# Editing an antibody against a bacterial 4Fe-4S binding protein

The target is a 4Fe-4S binding protein, or possibly one domain of it, from an Anaerolineae bacterium.

Target sequence: MTQTANDRHLAIDDQLCQMCARCLVMRSCRGMAVLRFDRDEPPVIDVSRCMNCQVCMGMCPFGAVIWRW

The binder is an antibody Fv with a heavy chain (HC) and a light chain (LC).

Starting design: VH: EVQLVESGGGLVQPGGSLRLSCAASGYTFSSHFMNWVRQAPGKGLEWVGMINPGTGIIRYNQKFKDRFTISVDKSKNTLYLQMNSLRAEDTAVYYCAREEKLRRRFVMAYWGQGTLVTVSS VL: DIQMTQSPSSLSASVGDRVTITCRASKTVDYNLAWYQQKPGKAPKLLIYSADKLQSGVPSRFSGSGSGTDFTLTISSLQPEDFATYYCQQNDGIPRTFGQGTKVEIK

Here is the predicted structure of the unmutated complex.
């Protein structure tokens, strides 16, 4: 099974996430797909809710929204 | 052991330019945000900007964005600050500092010794 | 920009005194707050990260508390080597910002 651009999904990179008090990725997501359950954890992107609009990719000033395959 | 060594400071005329260097060693250079912070004589600390050498993301204090440029040379493990159109108020000690992830959050844990820039006629 | 306001700007205290320095952020920074010590001619030294966590190698007489907008650095028993200027710094937003500093002088 080959990986293609259509097999990728948006995710939060734990190594770049700064745990901001006001997460711009969450605030920009119209699909409400960016969820944060703990102040000591990065948010997660719920793939089933994500509309793949990619607006959030430009919203994190630290570049924490990435593609995963 | 993490070491950060700034250099390139000196005396420069108003309107002049200067490039500062921060030589980094003892860690994987591309994996950590690096910062420039300055301190005018007798004054407090002022953040200039940051760069992640691995991702290429750069963020500036808007106060400096028109005159200062942050860059890296990954082959030399060196952070740069190019300062143009210098003014008397740019006189300061310039520090580089590396962020460290401690207990899931980031903080400037490692600092160089600083390099003095004096802008005077 | 998130403004950080320290109080007091300076203080004098005797060896053995309990010293308290406060820092107020203009917006919530959650726990994204650090404290630094700076001695004349030296780079800042990290004391406290994540508002209340003691950096390795820092004496236990230093402690931090608070979250959100109001933070405190405490030196439980001031020592002669604690003569320095102290800065709070938020690492929640861009730009990163520092308090104006608190100069601690030993009587």
């Amino acid at each position: 099974m080959t990986q293609t651009a259509n097999d990728r999904h948006l995710a939060i990179d734990d190594q770049l996430c700064q745990m901001c008090a006001r997460c711009l990725v969450m605030r920009s997501c119209r699909g409400m797909a960016v969820l944060r359950f703990d102040r000591d954890e990065p948010p997660v992107i719920d793939v089933s809710r994500c509309m793949n609009c990619q607006v959030c990719m430009g919203m994190c000033p630290f570049g924490a929204v990435i593609w995963r395959w | 052991e993490v070491q950060l060594v700034e250099s390139g400071g000196g005396l420069v005329q108003p309107g002049g330019s200067l490039r500062l260097s921060c030589a980094a060693s003892g860690y994987t250079f591309s994996s950590h945000f690096m910062n420039w912070v300055r301190q005018a004589p007798g004054k407090g600390l002022e953040w200039v900007g940051m760069i992640n050498p691995g991702t290429g993301i750069i963020r500036y204090n808007q106060k400096f964005k028109d005159r200062f440029t942050i860059s890296v040379d990954k082959s030399k493990n060196t952070l740069y600050l190019q300062m143009n159109s210098l003014r008397a108020e740019d006189t300061a000690v310039y520090y580089c500092a590396r962020e460290e992830k401690l207990r899931r959050r980031f903080v400037m844990a490692y600092w160089g010794q600083g390099t003095l820039v004096t802008v005077s006629s | 920009d998130i403004q950080m306001t320290q109080s007091p700007s300076s203080l004098s205290a005797s060896v053995g005194d309990r010293v308290t320095i406060t820092c107020r952020a203009s917006k919530t920074v959650d726990y994204n707050l650090a404290w630094y010590q700076q001695k004349p001619g030296k780079a800042p030294k990290l004391l406290i990260y994540s508002a209340d966590k003691l950096q390795s190698g820092v004496p236990s007489r230093f402690s931090g508390s608070g979250s959100g907008t109001d933070f405190t650095l405490t030196i439980s028993s001031l020592q002669p080597e604690d003569f320095a200027t102290y800065y709070c710094q938020q690492n929640d937003g861009i730009p990163r910002t520092f308090g104006q500093g608190t100069k601690v002088e030993i009587k």

The site lies in the target's loops: the stretch from Asp14 to Arg22, a charged patch of Arg36, Arg39, Asp40 and Glu41, and the turn around Pro61 and Phe62. Antibody residues are marked HC or LC and numbered sequentially along each chain; unmarked residues belong to the target.

Every structure and outcome here is computed, not measured. Each candidate is compared with the parent sequence, the best design so far.

## 1. HC 104, LC 92 and LC 96

The edits are HC arginine 104 to aspartate, LC aspartate 92 to isoleucine and LC arginine 96 to threonine. HC Arg104 touches Met19 and forms a salt bridge with Glu41. LC Asp92 sits against Cys20 and Ala21, hydrogen-bonding to the latter's backbone. LC Arg96 hydrogen-bonds to Gln18 and touches Phe62. Does this candidate bind more tightly?

Result: No, far less tightly, by prediction. No reliable pose emerges. An aspartate facing Glu41 may be repelled, but no single edit can be blamed.

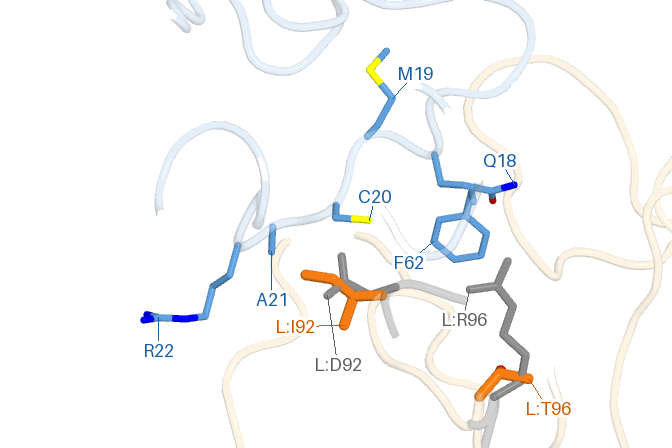
LC aspartate 92 to isoleucine and LC arginine 96 to threonine, overlaid on the parent pose near Gln18, Ala21 and Phe62, with old side chains gray, new ones orange and target residues blue. Each close-up shows one of several predicted models, with close polar atoms joined by dashes; only those that persist from model to model count as bonds in the text.

## 2. HC 106

HC Phe106 rests against Gln18. Does changing HC phenylalanine 106 to asparagine make a stronger binder, a weaker one, or no difference?

Result: A stronger predicted binder, and the new parent sequence. The asparagine still touches Gln18. HC Lys101 gains contact with Gln15 and a hydrogen bond to the Cys17 backbone, while LC Tyr31 bonds to Arg39. A smaller, polar residue may let the antibody settle closer to this loop.

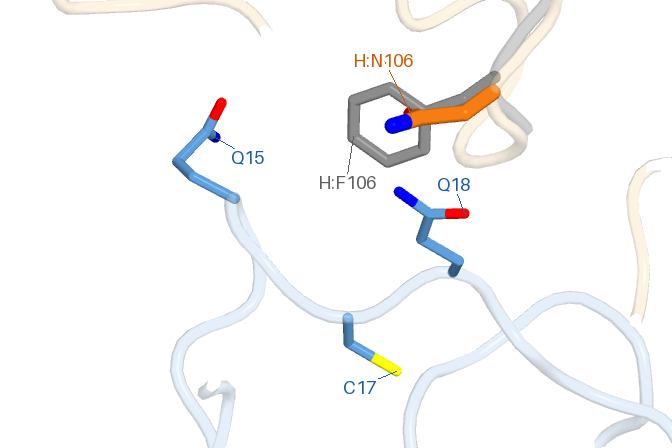
HC phenylalanine 106 to asparagine, beside Gln15, Cys17 and Gln18.

## 3. HC 57

HC Ile57 only grazes Pro61, Phe62 and Gly63. What does HC isoleucine 57 to leucine do to binding?

Result: Predicted binding is essentially unchanged, so the parent stays. Leucine reaches Phe62, but that extra hydrophobic contact seems to add little alone.

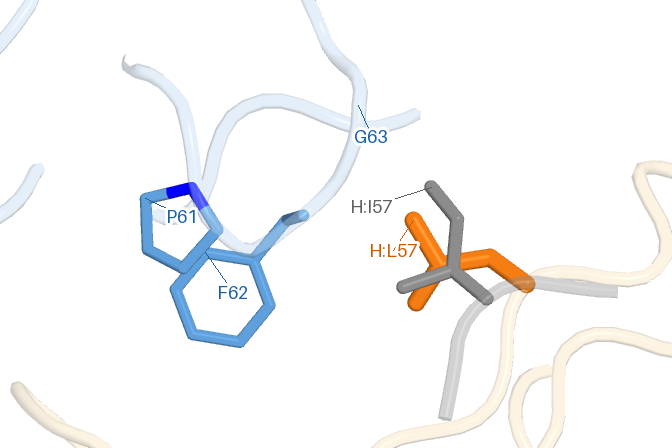
HC isoleucine 57 to leucine, near Pro61, Phe62 and Gly63.

## 4. LC 92

LC Asp92 lies against Cys20 and Ala21 and bonds to the Ala21 backbone. Does LC aspartate 92 to phenylalanine give a better binder?

Result: No, a much poorer one is predicted, with no trustworthy pose. The ring cannot make that hydrogen bond and is probably too bulky here.

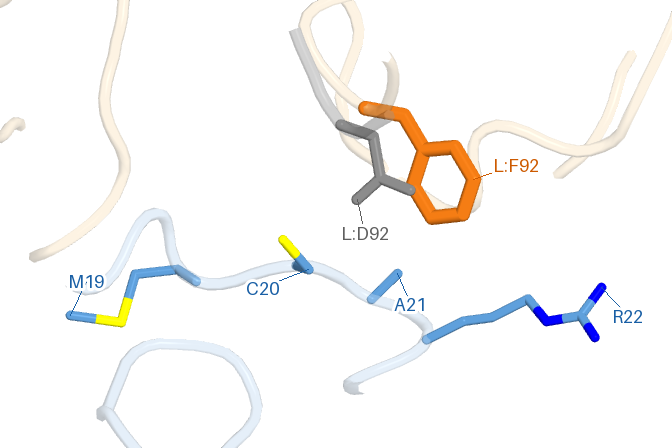
LC aspartate 92 to phenylalanine, beside Cys20, Ala21 and Arg22.

## 5. HC 105, LC 29 and LC 32

This candidate combines HC arginine 105 to tyrosine, LC valine 29 to methionine and LC asparagine 32 to tryptophan. HC Arg105 touches Met19, bonds to the Met19 and Arg39 backbones, and pairs with Asp40, though it sits near the like-charged Arg36. LC Val29 brushes Ala21, and LC Asn32 bonds to the Met19 backbone. Could these edits boost binding?

Result: No, they are predicted to reduce it sharply. The complex cannot be modelled with confidence. Two large rings may disrupt the polar contacts around Met19, though the edits' effects cannot be separated.

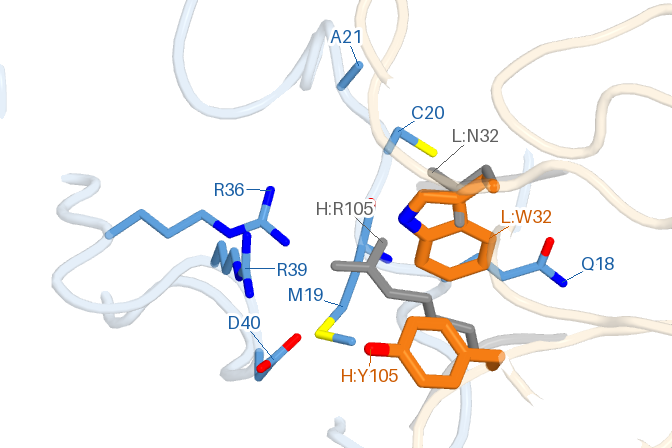
HC arginine 105 to tyrosine and LC asparagine 32 to tryptophan, overlaid on the parent pose near Met19, Arg39 and Asp40.

## 6. HC 104

HC Arg104 touches Met19 and pairs with Glu41. Does HC arginine 104 to tyrosine tighten binding?

Result: No, modelled binding is far looser, and no dependable pose is found. Losing the positive charge opposite Glu41 is a likely cause.

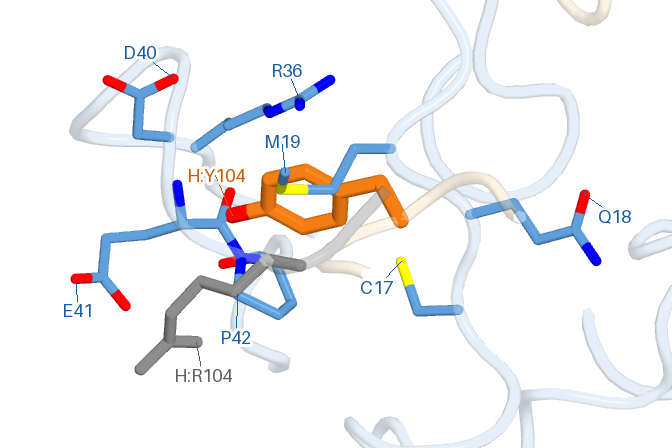
HC arginine 104 to tyrosine, overlaid on the parent pose near Met19 and Glu41.

## 7. LC 96

LC Arg96 bonds to Gln18 and leans on Phe62. Is the candidate with LC arginine 96 to histidine stronger, weaker or the same?

Result: A much weaker predicted binder, without a credible pose. Histidine may be too short to fill the space beside Phe62.

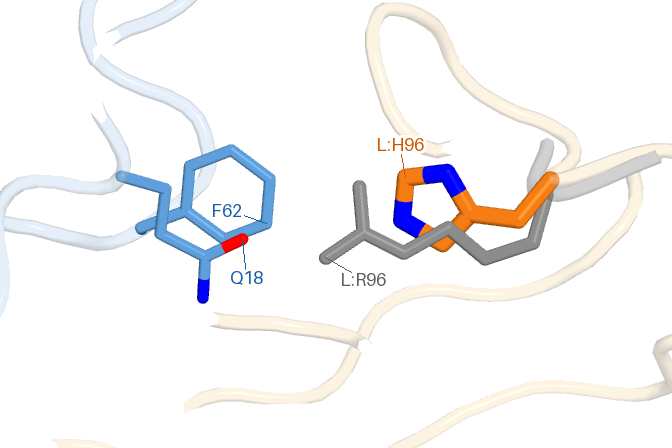
LC arginine 96 to histidine, overlaid on the parent pose near Gln18 and Phe62.

## 8. HC 33, HC 105 and LC 96

The edits are HC phenylalanine 33 to tyrosine, HC arginine 105 to tyrosine and LC arginine 96 to glycine. HC Phe33 and LC Arg96 both touch Phe62, the latter also bonding to Gln18. HC Arg105 engages Met19, Arg39 and Asp40. How does binding respond?

Result: Predicted binding is severely impaired, and the pose is uncertain. Glycine could leave a hollow beside Phe62, but either tyrosine could also contribute.

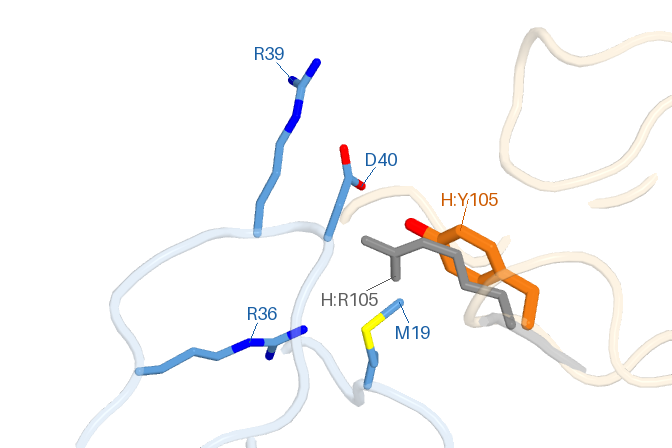
HC arginine 105 to tyrosine, overlaid on the parent pose near Met19, Arg36, Arg39 and Asp40.

## 9. HC 52, HC 57 and HC 104

Here the edits are HC asparagine 52 to histidine, HC isoleucine 57 to leucine and HC arginine 104 to lysine. HC Asn52 skims Leu16, HC Ile57 skims the Phe62 turn, and HC Arg104 contacts Met19 and Glu41. Is this a better binder than the parent sequence?

Result: Yes, it is the better predicted binder and becomes the parent. Histidine presses against Leu16, leucine meets Phe62, and lysine keeps both the Met19 contact and the Glu41 salt bridge. Hydrogen bonds from HC Arg105 to Met19 and from LC Tyr31 to Arg39 disappear. Fuller packing with the charge preserved may explain the gain. The leucine was neutral alone, and neither other edit is isolated.

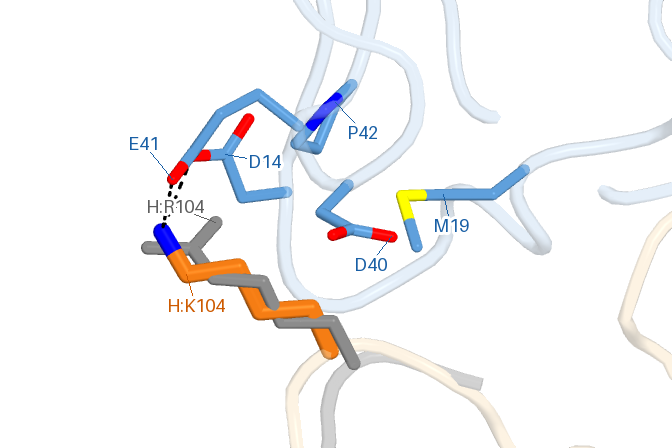
HC arginine 104 to lysine, beside Met19 and Glu41.

## 10. LC 96

LC Arg96 still contacts Gln18 and Phe62. Could LC arginine 96 to tyrosine boost binding?

Result: Yes, a boost is predicted, and the edit is carried forward. Tyrosine keeps the Phe62 contact but gives up the Gln18 bond. HC Lys101 and HC Asn106 gain bonds to the Gln15 backbone, and the HC Asn106 backbone bonds to Gln18. Meanwhile HC Arg105 releases Arg39 and Asp40, and HC Thr55 leaves Leu16. A large ring plausibly fills the space beside Phe62 better than the shorter histidine, threonine or glycine.

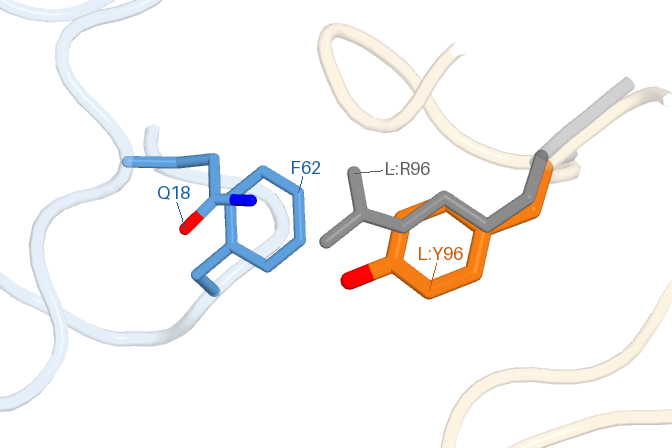
LC arginine 96 to tyrosine, beside Gln18 and Phe62.

## 11. LC 92

LC Asp92 retains its contacts with Cys20 and Ala21. Does LC aspartate 92 to glutamate bind more tightly?

Result: No, less tightly, by prediction. Glutamate keeps those contacts and adds a bond to the Arg22 backbone, so the contacts do not explain the decline. The longer, more flexible side chain may fit less comfortably.

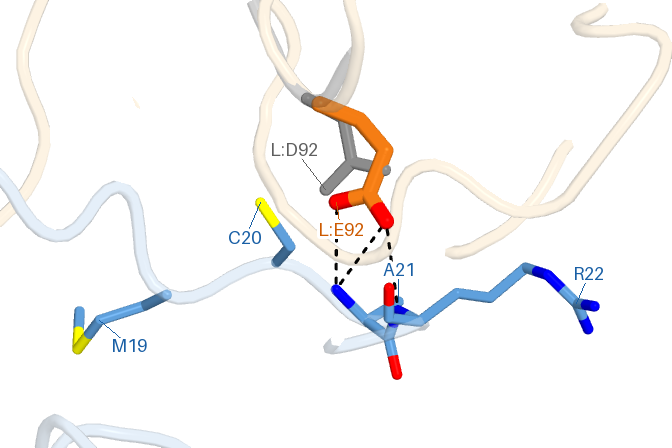
LC aspartate 92 to glutamate, beside Cys20, Ala21 and Arg22.

## 12. HC 52

HC His52 lies against Leu16. Does HC histidine 52 to phenylalanine strengthen binding, weaken it or leave it alone?

Result: No real change is predicted, and histidine stays. Phenylalanine also covers Leu16, and the HC Ser31 backbone gains a bond to Gln15. Either ring seems to serve.

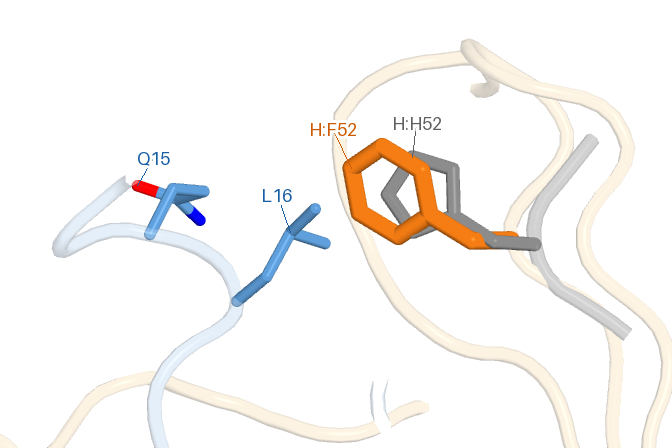
HC histidine 52 to phenylalanine, beside Gln15 and Leu16.

## 13. LC 29

LC Val29 makes only glancing contact with Ala21. What is the effect of LC valine 29 to proline?

Result: Computed binding is about the same, so the parent stands. Proline is equally peripheral. LC Asn32 trades its Met19 bond for one to Gln18, LC Ile94 leaves Pro61, and LC Lys27 nears the like-charged Arg22. These shifts may roughly cancel.

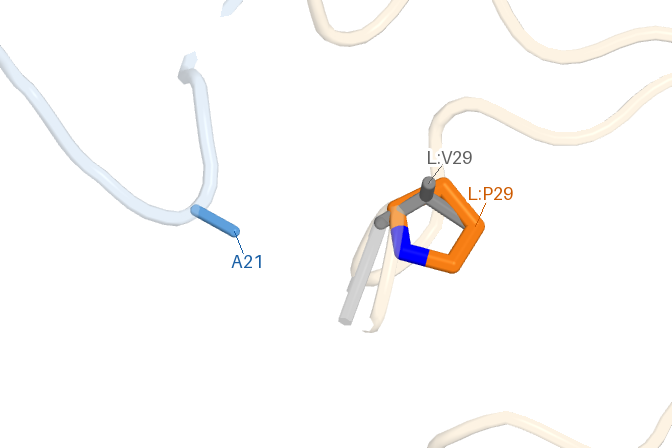
LC valine 29 to proline, near Ala21.

## 14. HC 106

HC Asn106 bonds to the Gln15 backbone and, through its own backbone, to Gln18. Does HC asparagine 106 to serine make a better binder?

Result: No, a poorer one is predicted. The Gln18 bond survives, but the Gln15 bond goes, as does the salt bridge between LC Asp30 and Arg39. Serine is probably too short to reach Gln15.

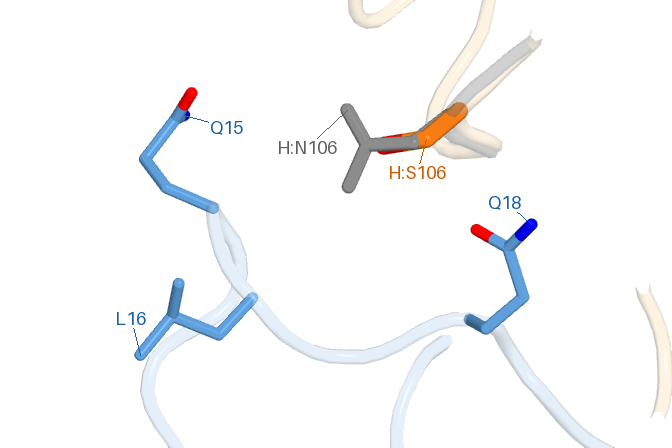
HC asparagine 106 to serine, beside Gln15, Leu16 and Gln18.

## 15. HC 101

HC Lys101 touches Gln15 and bonds to the backbones of Asp14, Gln15 and Cys17. Could HC lysine 101 to arginine boost binding?

Result: No, binding is expected to stay level, and lysine remains. Arginine keeps the same contacts, while HC Arg105 gains a bond to the Gln18 backbone and HC His52 loses Leu16. Either long, positive hydrogen-bond donor appears to suit this loop.

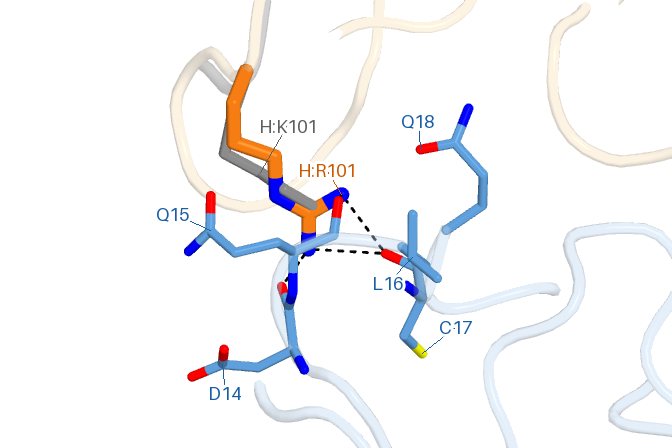
HC lysine 101 to arginine, beside Asp14, Gln15 and Cys17.

## The best design

Candidate 10 is the best overall, carrying HC His52, HC Leu57, HC Lys104, HC Asn106 and LC Tyr96. It is predicted to bind far better than the starting design, though its modelled interface is only moderately confident.

Final design: VH: EVQLVESGGGLVQPGGSLRLSCAASGYTFSSHFMNWVRQAPGKGLEWVGMIHPGTGLIRYNQKFKDRFTISVDKSKNTLYLQMNSLRAEDTAVYYCAREEKLRKRNVMAYWGQGTLVTVSS VL: DIQMTQSPSSLSASVGDRVTITCRASKTVDYNLAWYQQKPGKAPKLLIYSADKLQSGVPSRFSGSGSGTDFTLTISSLQPEDFATYYCQQNDGIPYTFGQGTKVEIK

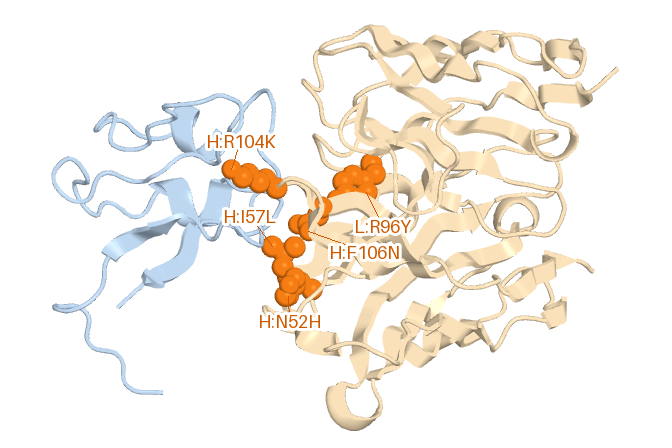
The whole final complex, with the target pale blue, the binder pale orange and side chains that differ from the start as orange spheres.

## What this target wants

The predictions favor hydrophobic cover for Phe62, supplied by HC Phe33, HC Met50, HC Leu57, LC Ile94 and LC Tyr96. Leu16 accommodates either histidine or phenylalanine at HC 52.

Along the loop from Asp14 to Ala21, they favor polar side chains that reach the target's backbone: lysine or arginine at HC 101, asparagine at HC 106 and aspartate at LC 92. Opposite Glu41, they favor a positive charge at HC 104.

The edits to avoid, on these predictions, are removing that charge, placing a short residue at LC 96, enlarging LC 92 and shrinking HC 106 to serine. Tyrosine at HC 105 and tryptophan at LC 32 are suspect, but appear only alongside other edits. An added contact does not by itself guarantee better predicted binding.